Mutating a minibinder against a DUF86 domain-containing protein

The target is a DUF86 domain-containing protein from Thermodesulfobacteriota.

Target sequence: MNDKERILKKMEKVREYLSLIRSIEKECLERFESDPIYRGALLHYLYLTADSCVALAQMMIRFRELGIPQSYQEAIEMLGDRGLLPPDFAYDFARIAGLRNLLAHGYERVKKDLVCEEILPRLREVEIFLGELEKHL

Starting binder: MKKVIIGKLQRALRNLRNQIGAIYPKDHPLYLEAEKLLNELDGGPWPFPKEPSEETVEKVIAFINKNLSRIDQPYRELFFEAVRLYRQ

Folding the sequences together gives this model.
Amino acid sequence: MNDKERILKKMEKVREYLSLIRSIEKECLERFESDPIYRGALLHYLYLTADSCVALAQMMIRFRELGIPQSYQEAIEMLGDRGLLPPDFAYDFARIAGLRNLLAHGYERVKKDLVCEEILPRLREVEIFLGELEKHL
Amino acid sequence: MKKVIIGKLQRALRNLRNQIGAIYPKDHPLYLEAEKLLNELDGGPWPFPKEPSEETVEKVIAFINKNLSRIDQPYRELFFEAVRLYRQ
Repeated sequence: MNDKERILKKMEKVREYLSLIRSIEKECLERFESDPIYRGALLHYLYLTADSCVALAQMMIRFRELGIPQSYQEAIEMLGDRGLLPPDFAYDFARIAGLRNLLAHGYERVKKDLVCEEILPRLREVEIFLGELEKHL
Repeated sequence: MKKVIIGKLQRALRNLRNQIGAIYPKDHPLYLEAEKLLNELDGGPWPFPKEPSEETVEKVIAFINKNLSRIDQPYRELFFEAVRLYRQ
């Protein structure tokens, strides 16, 4: 499998994660605190989404030979510098590396209002990220 | 203030901190100042944008200028670009 095919397959996986999240997102305010299976599933797919966005940025950096980022966040910022993402979007969305790290260190820090009212409504930005990168494959 | 400006300053400052840390221990005054300024620039994880004050931005610019020779060239270029945009 060549590099372009690996990137496209990873994008397909992210879209699957988003579809799963969307199938349960409307119940978030009612179930996030009261249903540990719901909470675990939602946070797991959010982690996989964030981790996969970071991975896609690294794969694009290597595919296009854009340099060596200092951090996961910088990988996404570099995509903005090099015109693969709109710069303002890239520098904001790059902070998804911080969300990935928050989720990796345990779910107890992740509050209902953050997930249900801030993260879930902005997941369309992941689709924007995927769509913009796909133009450069 | 644009996120591109803040982000480029962060990238330059992070490189500076890393270069200082390669030579000095993490309790060195230069390392501690770089860490403090990085924390002041930190906007938090997505999706929470948090803008630093203009006072913080000016402090970061001054600190990087004083230590410019320590920074790798690509990050010096990012810094100059960020300052140009900021003063625009």

Every structure and every verdict on binding here comes from a computed prediction, not a measurement.

What happens when the binder takes G to L at position 7 and P to A at position 49? Result: the candidate ranks far lower than the starting design. G7 in helix 1 only grazes target E77 and Y91, while P49, in a loop, brushes target D92, R95 and R122. The mutant cannot be placed reliably, so contacts offer no explanation.

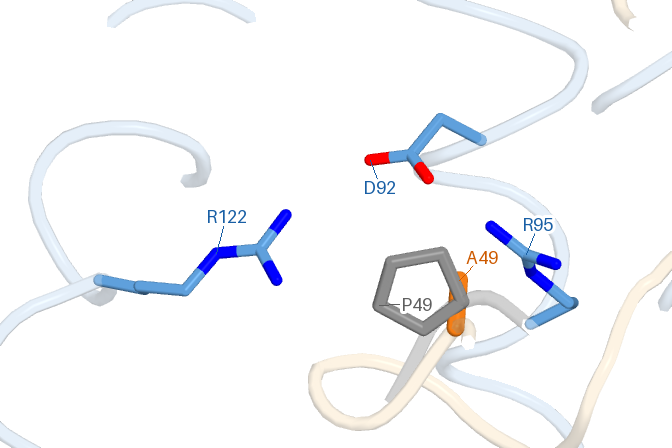
P to A at position 49 near target D92, R95 and R122, with the old side chain gray, the new one orange and target residues blue. The close-ups each come from a single predicted structure, whose polar contacts are dashed; a bond that most other predictions lack is treated as absent in the text.

How about K to E at position 3, G to R at position 44 and P to D at position 45? Result: together they are expected to hurt. Binder K3's salt bridge with target D92 becomes a like-charge pairing, though E3 bridges to target R95. In the loop, R44 gains a backbone hydrogen bond to target R95, while D45 loses proline's contact with target L99. The repulsion and lost packing may outweigh the gains.

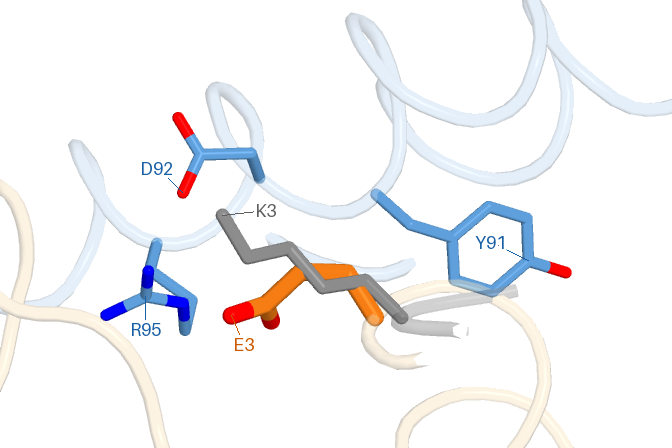
K to E at position 3, with target Y91, D92 and R95.

What do Q to E at position 10 and R to H at position 17 do in helix 1? Result: this candidate ranks higher and becomes the current lead. Position 17 has no stable target contact either way, and E10 sits near the similarly charged target E77. A new salt bridge from binder D42 to target R95 may contribute, but neither mutation can be credited alone.

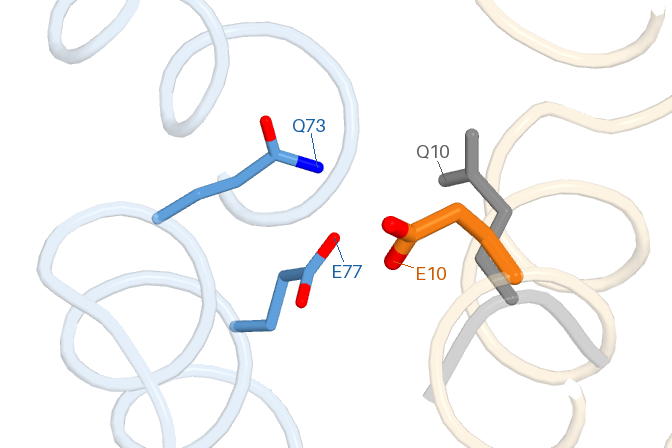
Q to E at position 10, beside target Q73 and E77.

How does the binder take V to K at position 4, G to E at position 43 and W to H at position 46? Result: it ranks far below the current lead. Binder W46 nestles among target F93, R95, I96, L99, R122 and E125, hydrogen bonding to E125 and the R95 backbone. Neither H46 nor E43 holds a lasting contact. Emptying that pocket probably costs more than K4 earns by bridging to target D88.

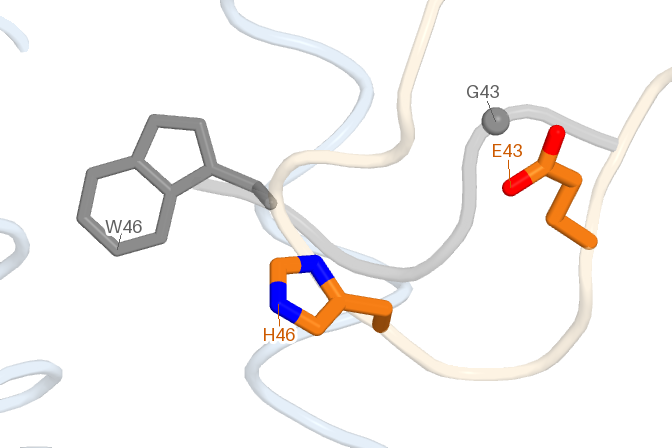
W to H at position 46 and G to E at position 43, with the old binder laid onto the new pose.

Does D to Q at position 42 matter? Result: the ranking is about unchanged, and the current lead stays. The neutral glutamine gives up this loop residue's salt bridge with target R95, suggesting that the bridge is dispensable.

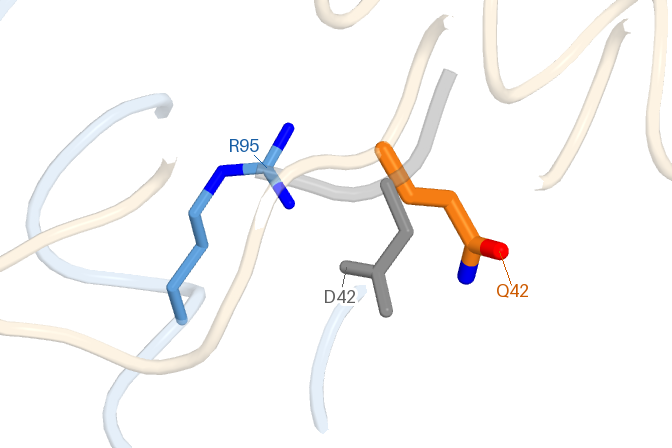
D to Q at position 42, beside target R95.

What about R to K at position 11? Result: this is expected to hurt badly. Lysine keeps the salt bridges to target E74, E77 and D81 and the hydrogen bond to target Y91, but its packing shifts from the two glutamates to Y91. Binder Y75 also loses its hydrogen bond to target E74. Arginine's broad, flat tip seems to supply a fit that charge alone cannot.

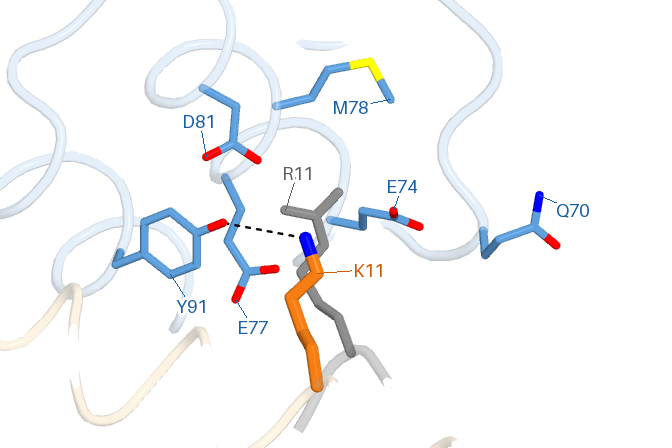
R to K at position 11, among target Q70, E74, E77, M78, D81 and Y91.

Where do E to S at position 10 and W to Y at position 46 leave the binder? Result: it ranks lower. S10 removes the like-charge pairing with target E77. Y46 stays in the pocket but loses target F93, E125 and the backbone hydrogen bond with R95, so the smaller ring may fill it less well.

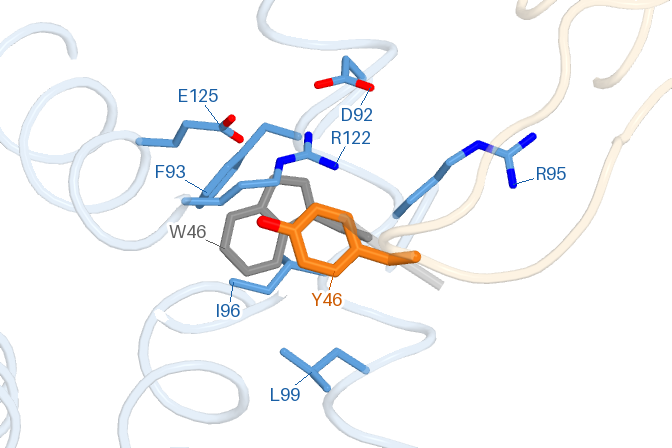
W to Y at position 46, with target D92, F93, R95, I96, L99, R122 and E125.

What comes of P to E at position 74, in the binder's helix 4? Result: the mutation is expected to help and joins the current lead. Neither residue makes a stable target contact. Elsewhere, binder K3 and V4 gain backbone hydrogen bonds to target D88, and K3 settles against target Y91. The effect is presumably indirect, perhaps through removing a proline from a helix.

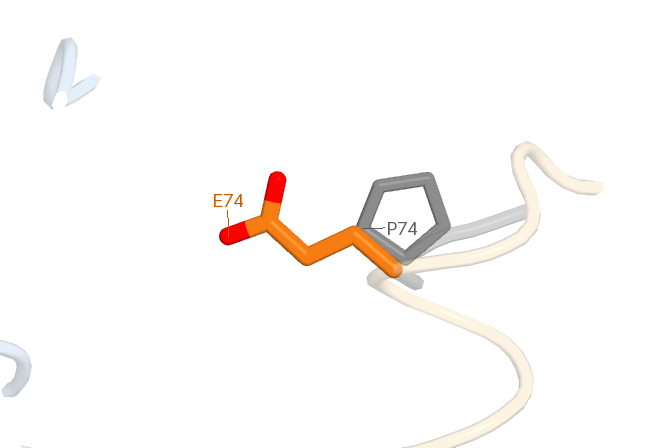
P to E at position 74, with no target residue close enough to draw.

How do G to I at position 43, F to S at position 48 and L to E at position 85 fare? Result: the candidate ranks higher, and all three carry forward. I43 rests against target R95, which glycine hardly reaches. S48 trades packing against target L114 and E118 for a hydrogen bond to E118, while position 85 in helix 4 stays out of contact. Binder R11, R14 and N15 also gain contacts with target Q70, although K8 loses its bridge to target D81. The mutations' separate contributions are unknown.

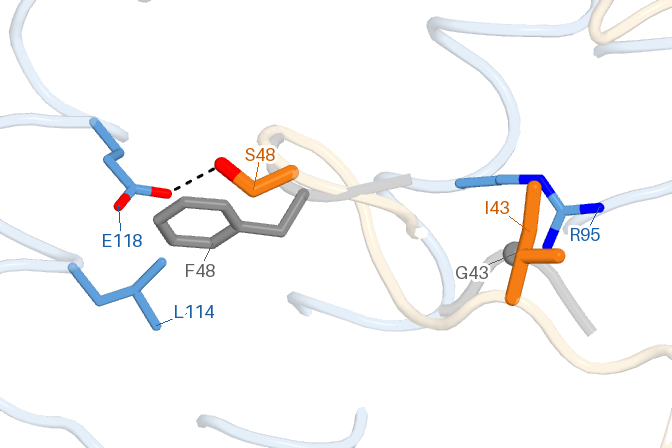
F to S at position 48 and G to I at position 43, with target R95, L114 and E118.

What is the effect of E to A at position 10? Result: it is expected to hurt. In the current lead, E10 hydrogen bonds to target Q73 and forms a salt bridge with target R95. Alanine loses both, which apparently matters more than relieving the repulsion from target E77.

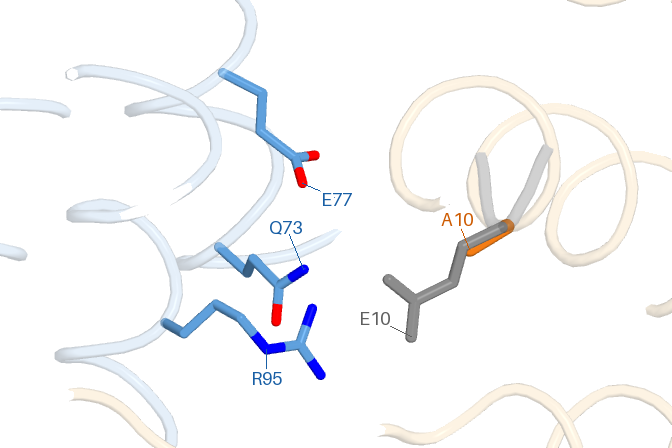
E to A at position 10, near target Q73, E77 and R95.

And G to E at position 44? Result: the candidate ranks much lower. Both residues only skim target R95, so contacts do not explain the drop. The loop may need a backbone shape that glycine adopts more easily.

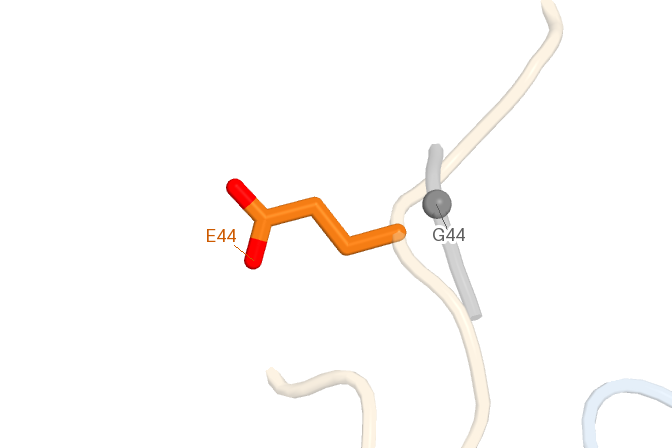
G to E at position 44, with no target residue near enough to show.

What follows from P to G at position 47 and P to L at position 49? Result: the pair ranks lower. Binder P47 lies against target E118, I119 and R122, with a backbone hydrogen bond to R122, whereas G47 makes only glancing contact. L49 moves from target R95 to E118, and binder S48 loses its hydrogen bond there. The rigid prolines may help hold the loop in place.

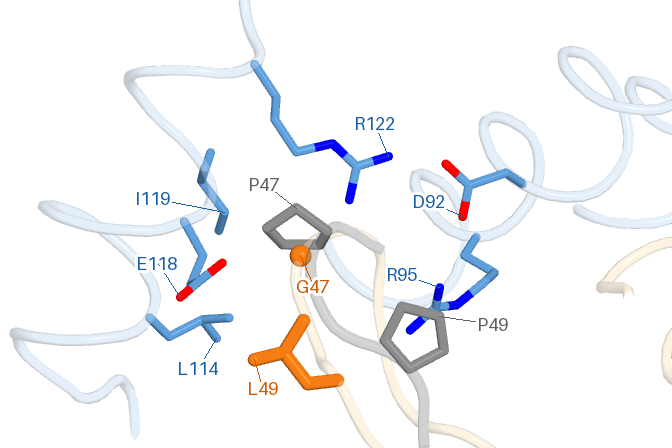
P to G at position 47 and P to L at position 49, with target D92, R95, L114, E118, I119 and R122.

How does V to Y at position 4 compare? Result: it ranks below the current lead. Both side chains lean on target Y91 from helix 1, so the larger ring finds no new partner, and the contacts leave the decline unexplained.

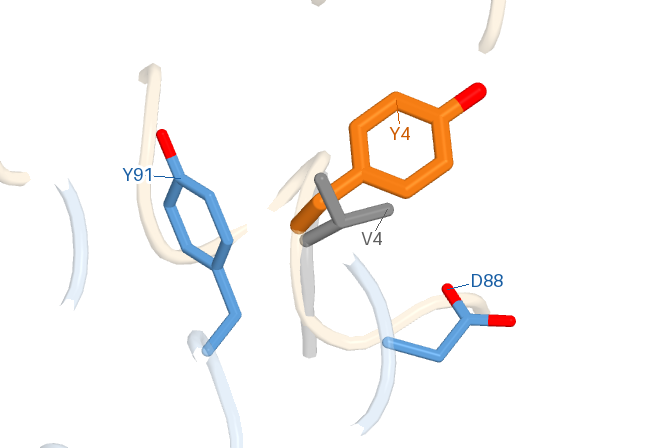
V to Y at position 4, beside target D88 and Y91.

What about V to L at position 4, R to L at position 14 and S to W at position 48? Result: the combination is expected to hurt. L4 adds contact with target P87 and L14 still meets target Q70, but binder K3 slips off target Y91. W48 exchanges the hydrogen bond to target E118 for packing against target L114, possibly a poor trade.

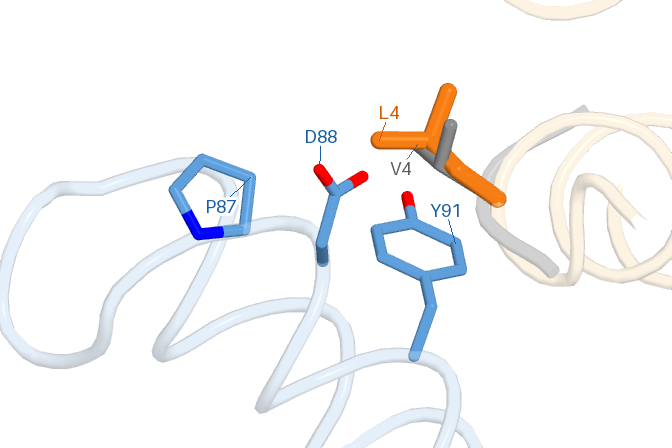
V to L at position 4, with target P87, D88 and Y91.

What happens with R to K at position 11, R to S at position 14 and N to S at position 18? Result: this candidate ranks far lower. All three positions lose contact with target Q70, as does binder N15, and K11 no longer bridges to target E77. The serines are probably too short to reach, though the lysine is already costly alone in an earlier candidate.

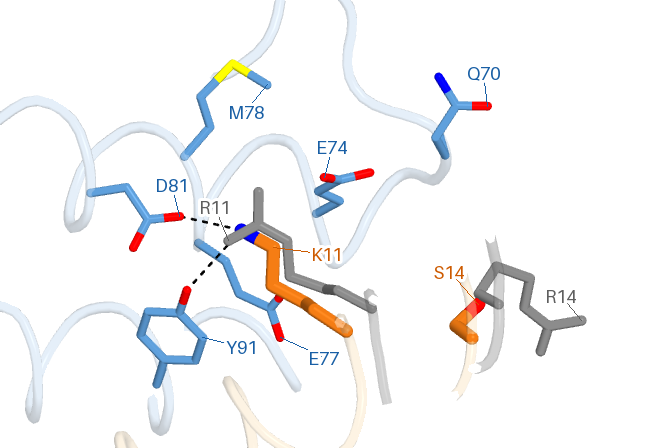
R to K at position 11 and R to S at position 14, with target Q70, E74, E77, M78, D81 and Y91.

Where do V to A at position 4, N to F at position 15 and P to K at position 47 land? Result: far lower in the ranking. F15 lacks asparagine's amide and loses the hydrogen bonds to target Q70. K47 keeps the backbone bond to target R122 but swaps proline's broader packing for target L114, and A4 shifts from target Y91 to P87 and D88. Any of these could contribute.

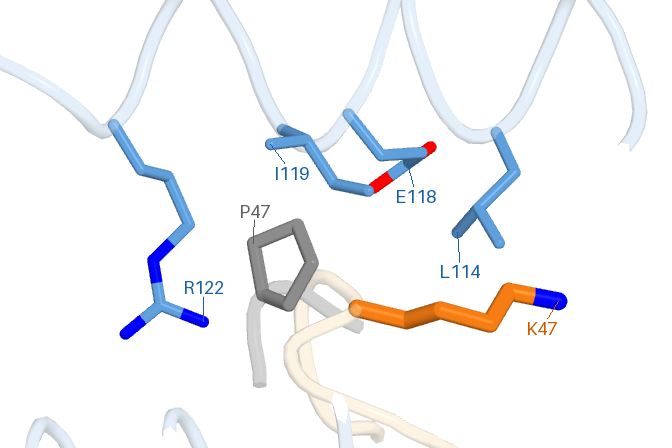
P to K at position 47, with target L114, E118, I119 and R122.

How about K to A at position 8, I to L at position 43 and S to P at position 48? Result: they are expected to hurt substantially. Binder A8 and L43 keep only faint contact with target Y91 and R95, respectively. P48 has no hydroxyl to offer target E118, and binder P47 loses its backbone bond to target R122, hinting at a distorted loop.

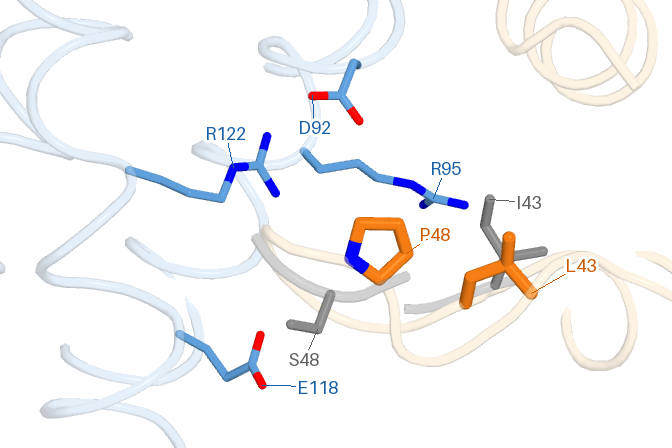
S to P at position 48 and I to L at position 43, with target D92, R95, E118 and R122.

What do I to Y at position 6, P to V at position 45 and W to V at position 46 bring? Result: a much lower rank. Binder Y6 makes no lasting contact, V45 loses target L99, and V46 abandons the tryptophan pocket for target E118. Neighboring I43 and P47 lose packing too. Valine is likely too small to anchor the loop.

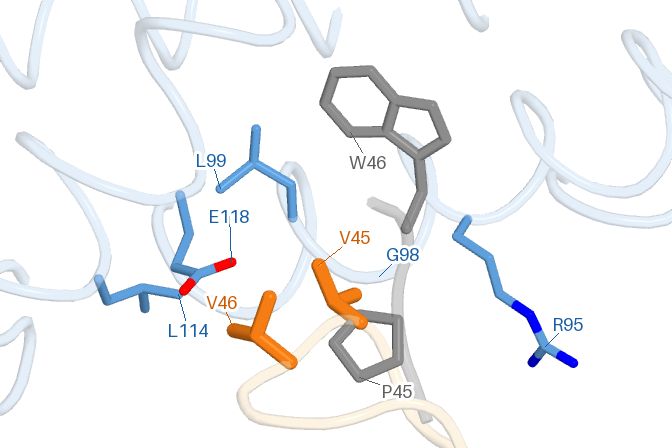
W to V at position 46 and P to V at position 45, with target R95, G98, L99, L114 and E118 and the old binder laid onto the new pose.

The best design overall carries Q to E at position 10, R to H at 17, G to I at 43, F to S at 48, P to E at 74 and L to E at 85. It ranks far higher than the start, and its interface is predicted with confidence.

Final binder: MKKVIIGKLERALRNLHNQIGAIYPKDHPLYLEAEKLLNELDIGPWPSPKEPSEETVEKVIAFINKNLSRIDQEYRELFFEAVREYRQ

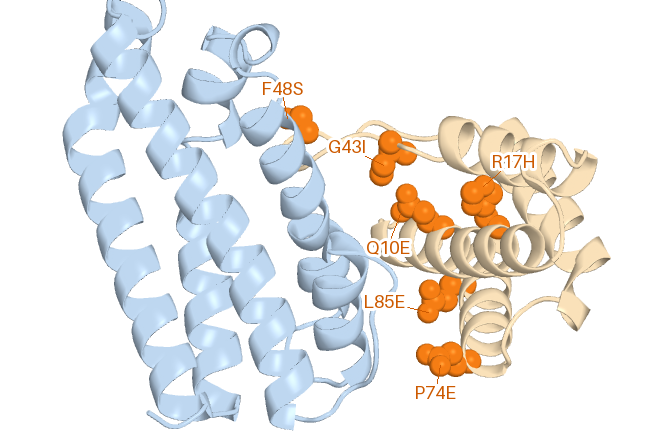
The final complex, with the target pale blue, the binder pale orange and the mutated side chains as orange spheres.

The predictions favor a binder with two anchors. In helix 1, they favor arginine at position 11, facing target E74, E77, D81 and Y91. Around it, glutamate at 10 reaches target Q73 and R95, the polar R14, N15 and N18 gather at target Q70, and K3, a compact V4 and K8 cover target Y91.

In the loop, they favor tryptophan at position 46, in the pocket around target F93, I96 and L99, flanked by glycine at 44 and prolines at 45 and 47. Isoleucine at 43 and serine at 48 appear to suit target R95 and E118, though their gain comes only as a group with E85. In helix 4, Y75 meets target Q70 and E74, and glutamate is preferred to proline just before it.

The predictions disfavor lysine at binder position 11, alanine at 10, glutamate at 44 and tyrosine at 4. Less directly, the combined mutations argue against shrinking W46, replacing the loop's prolines or stripping away the polar contacts to target Q70.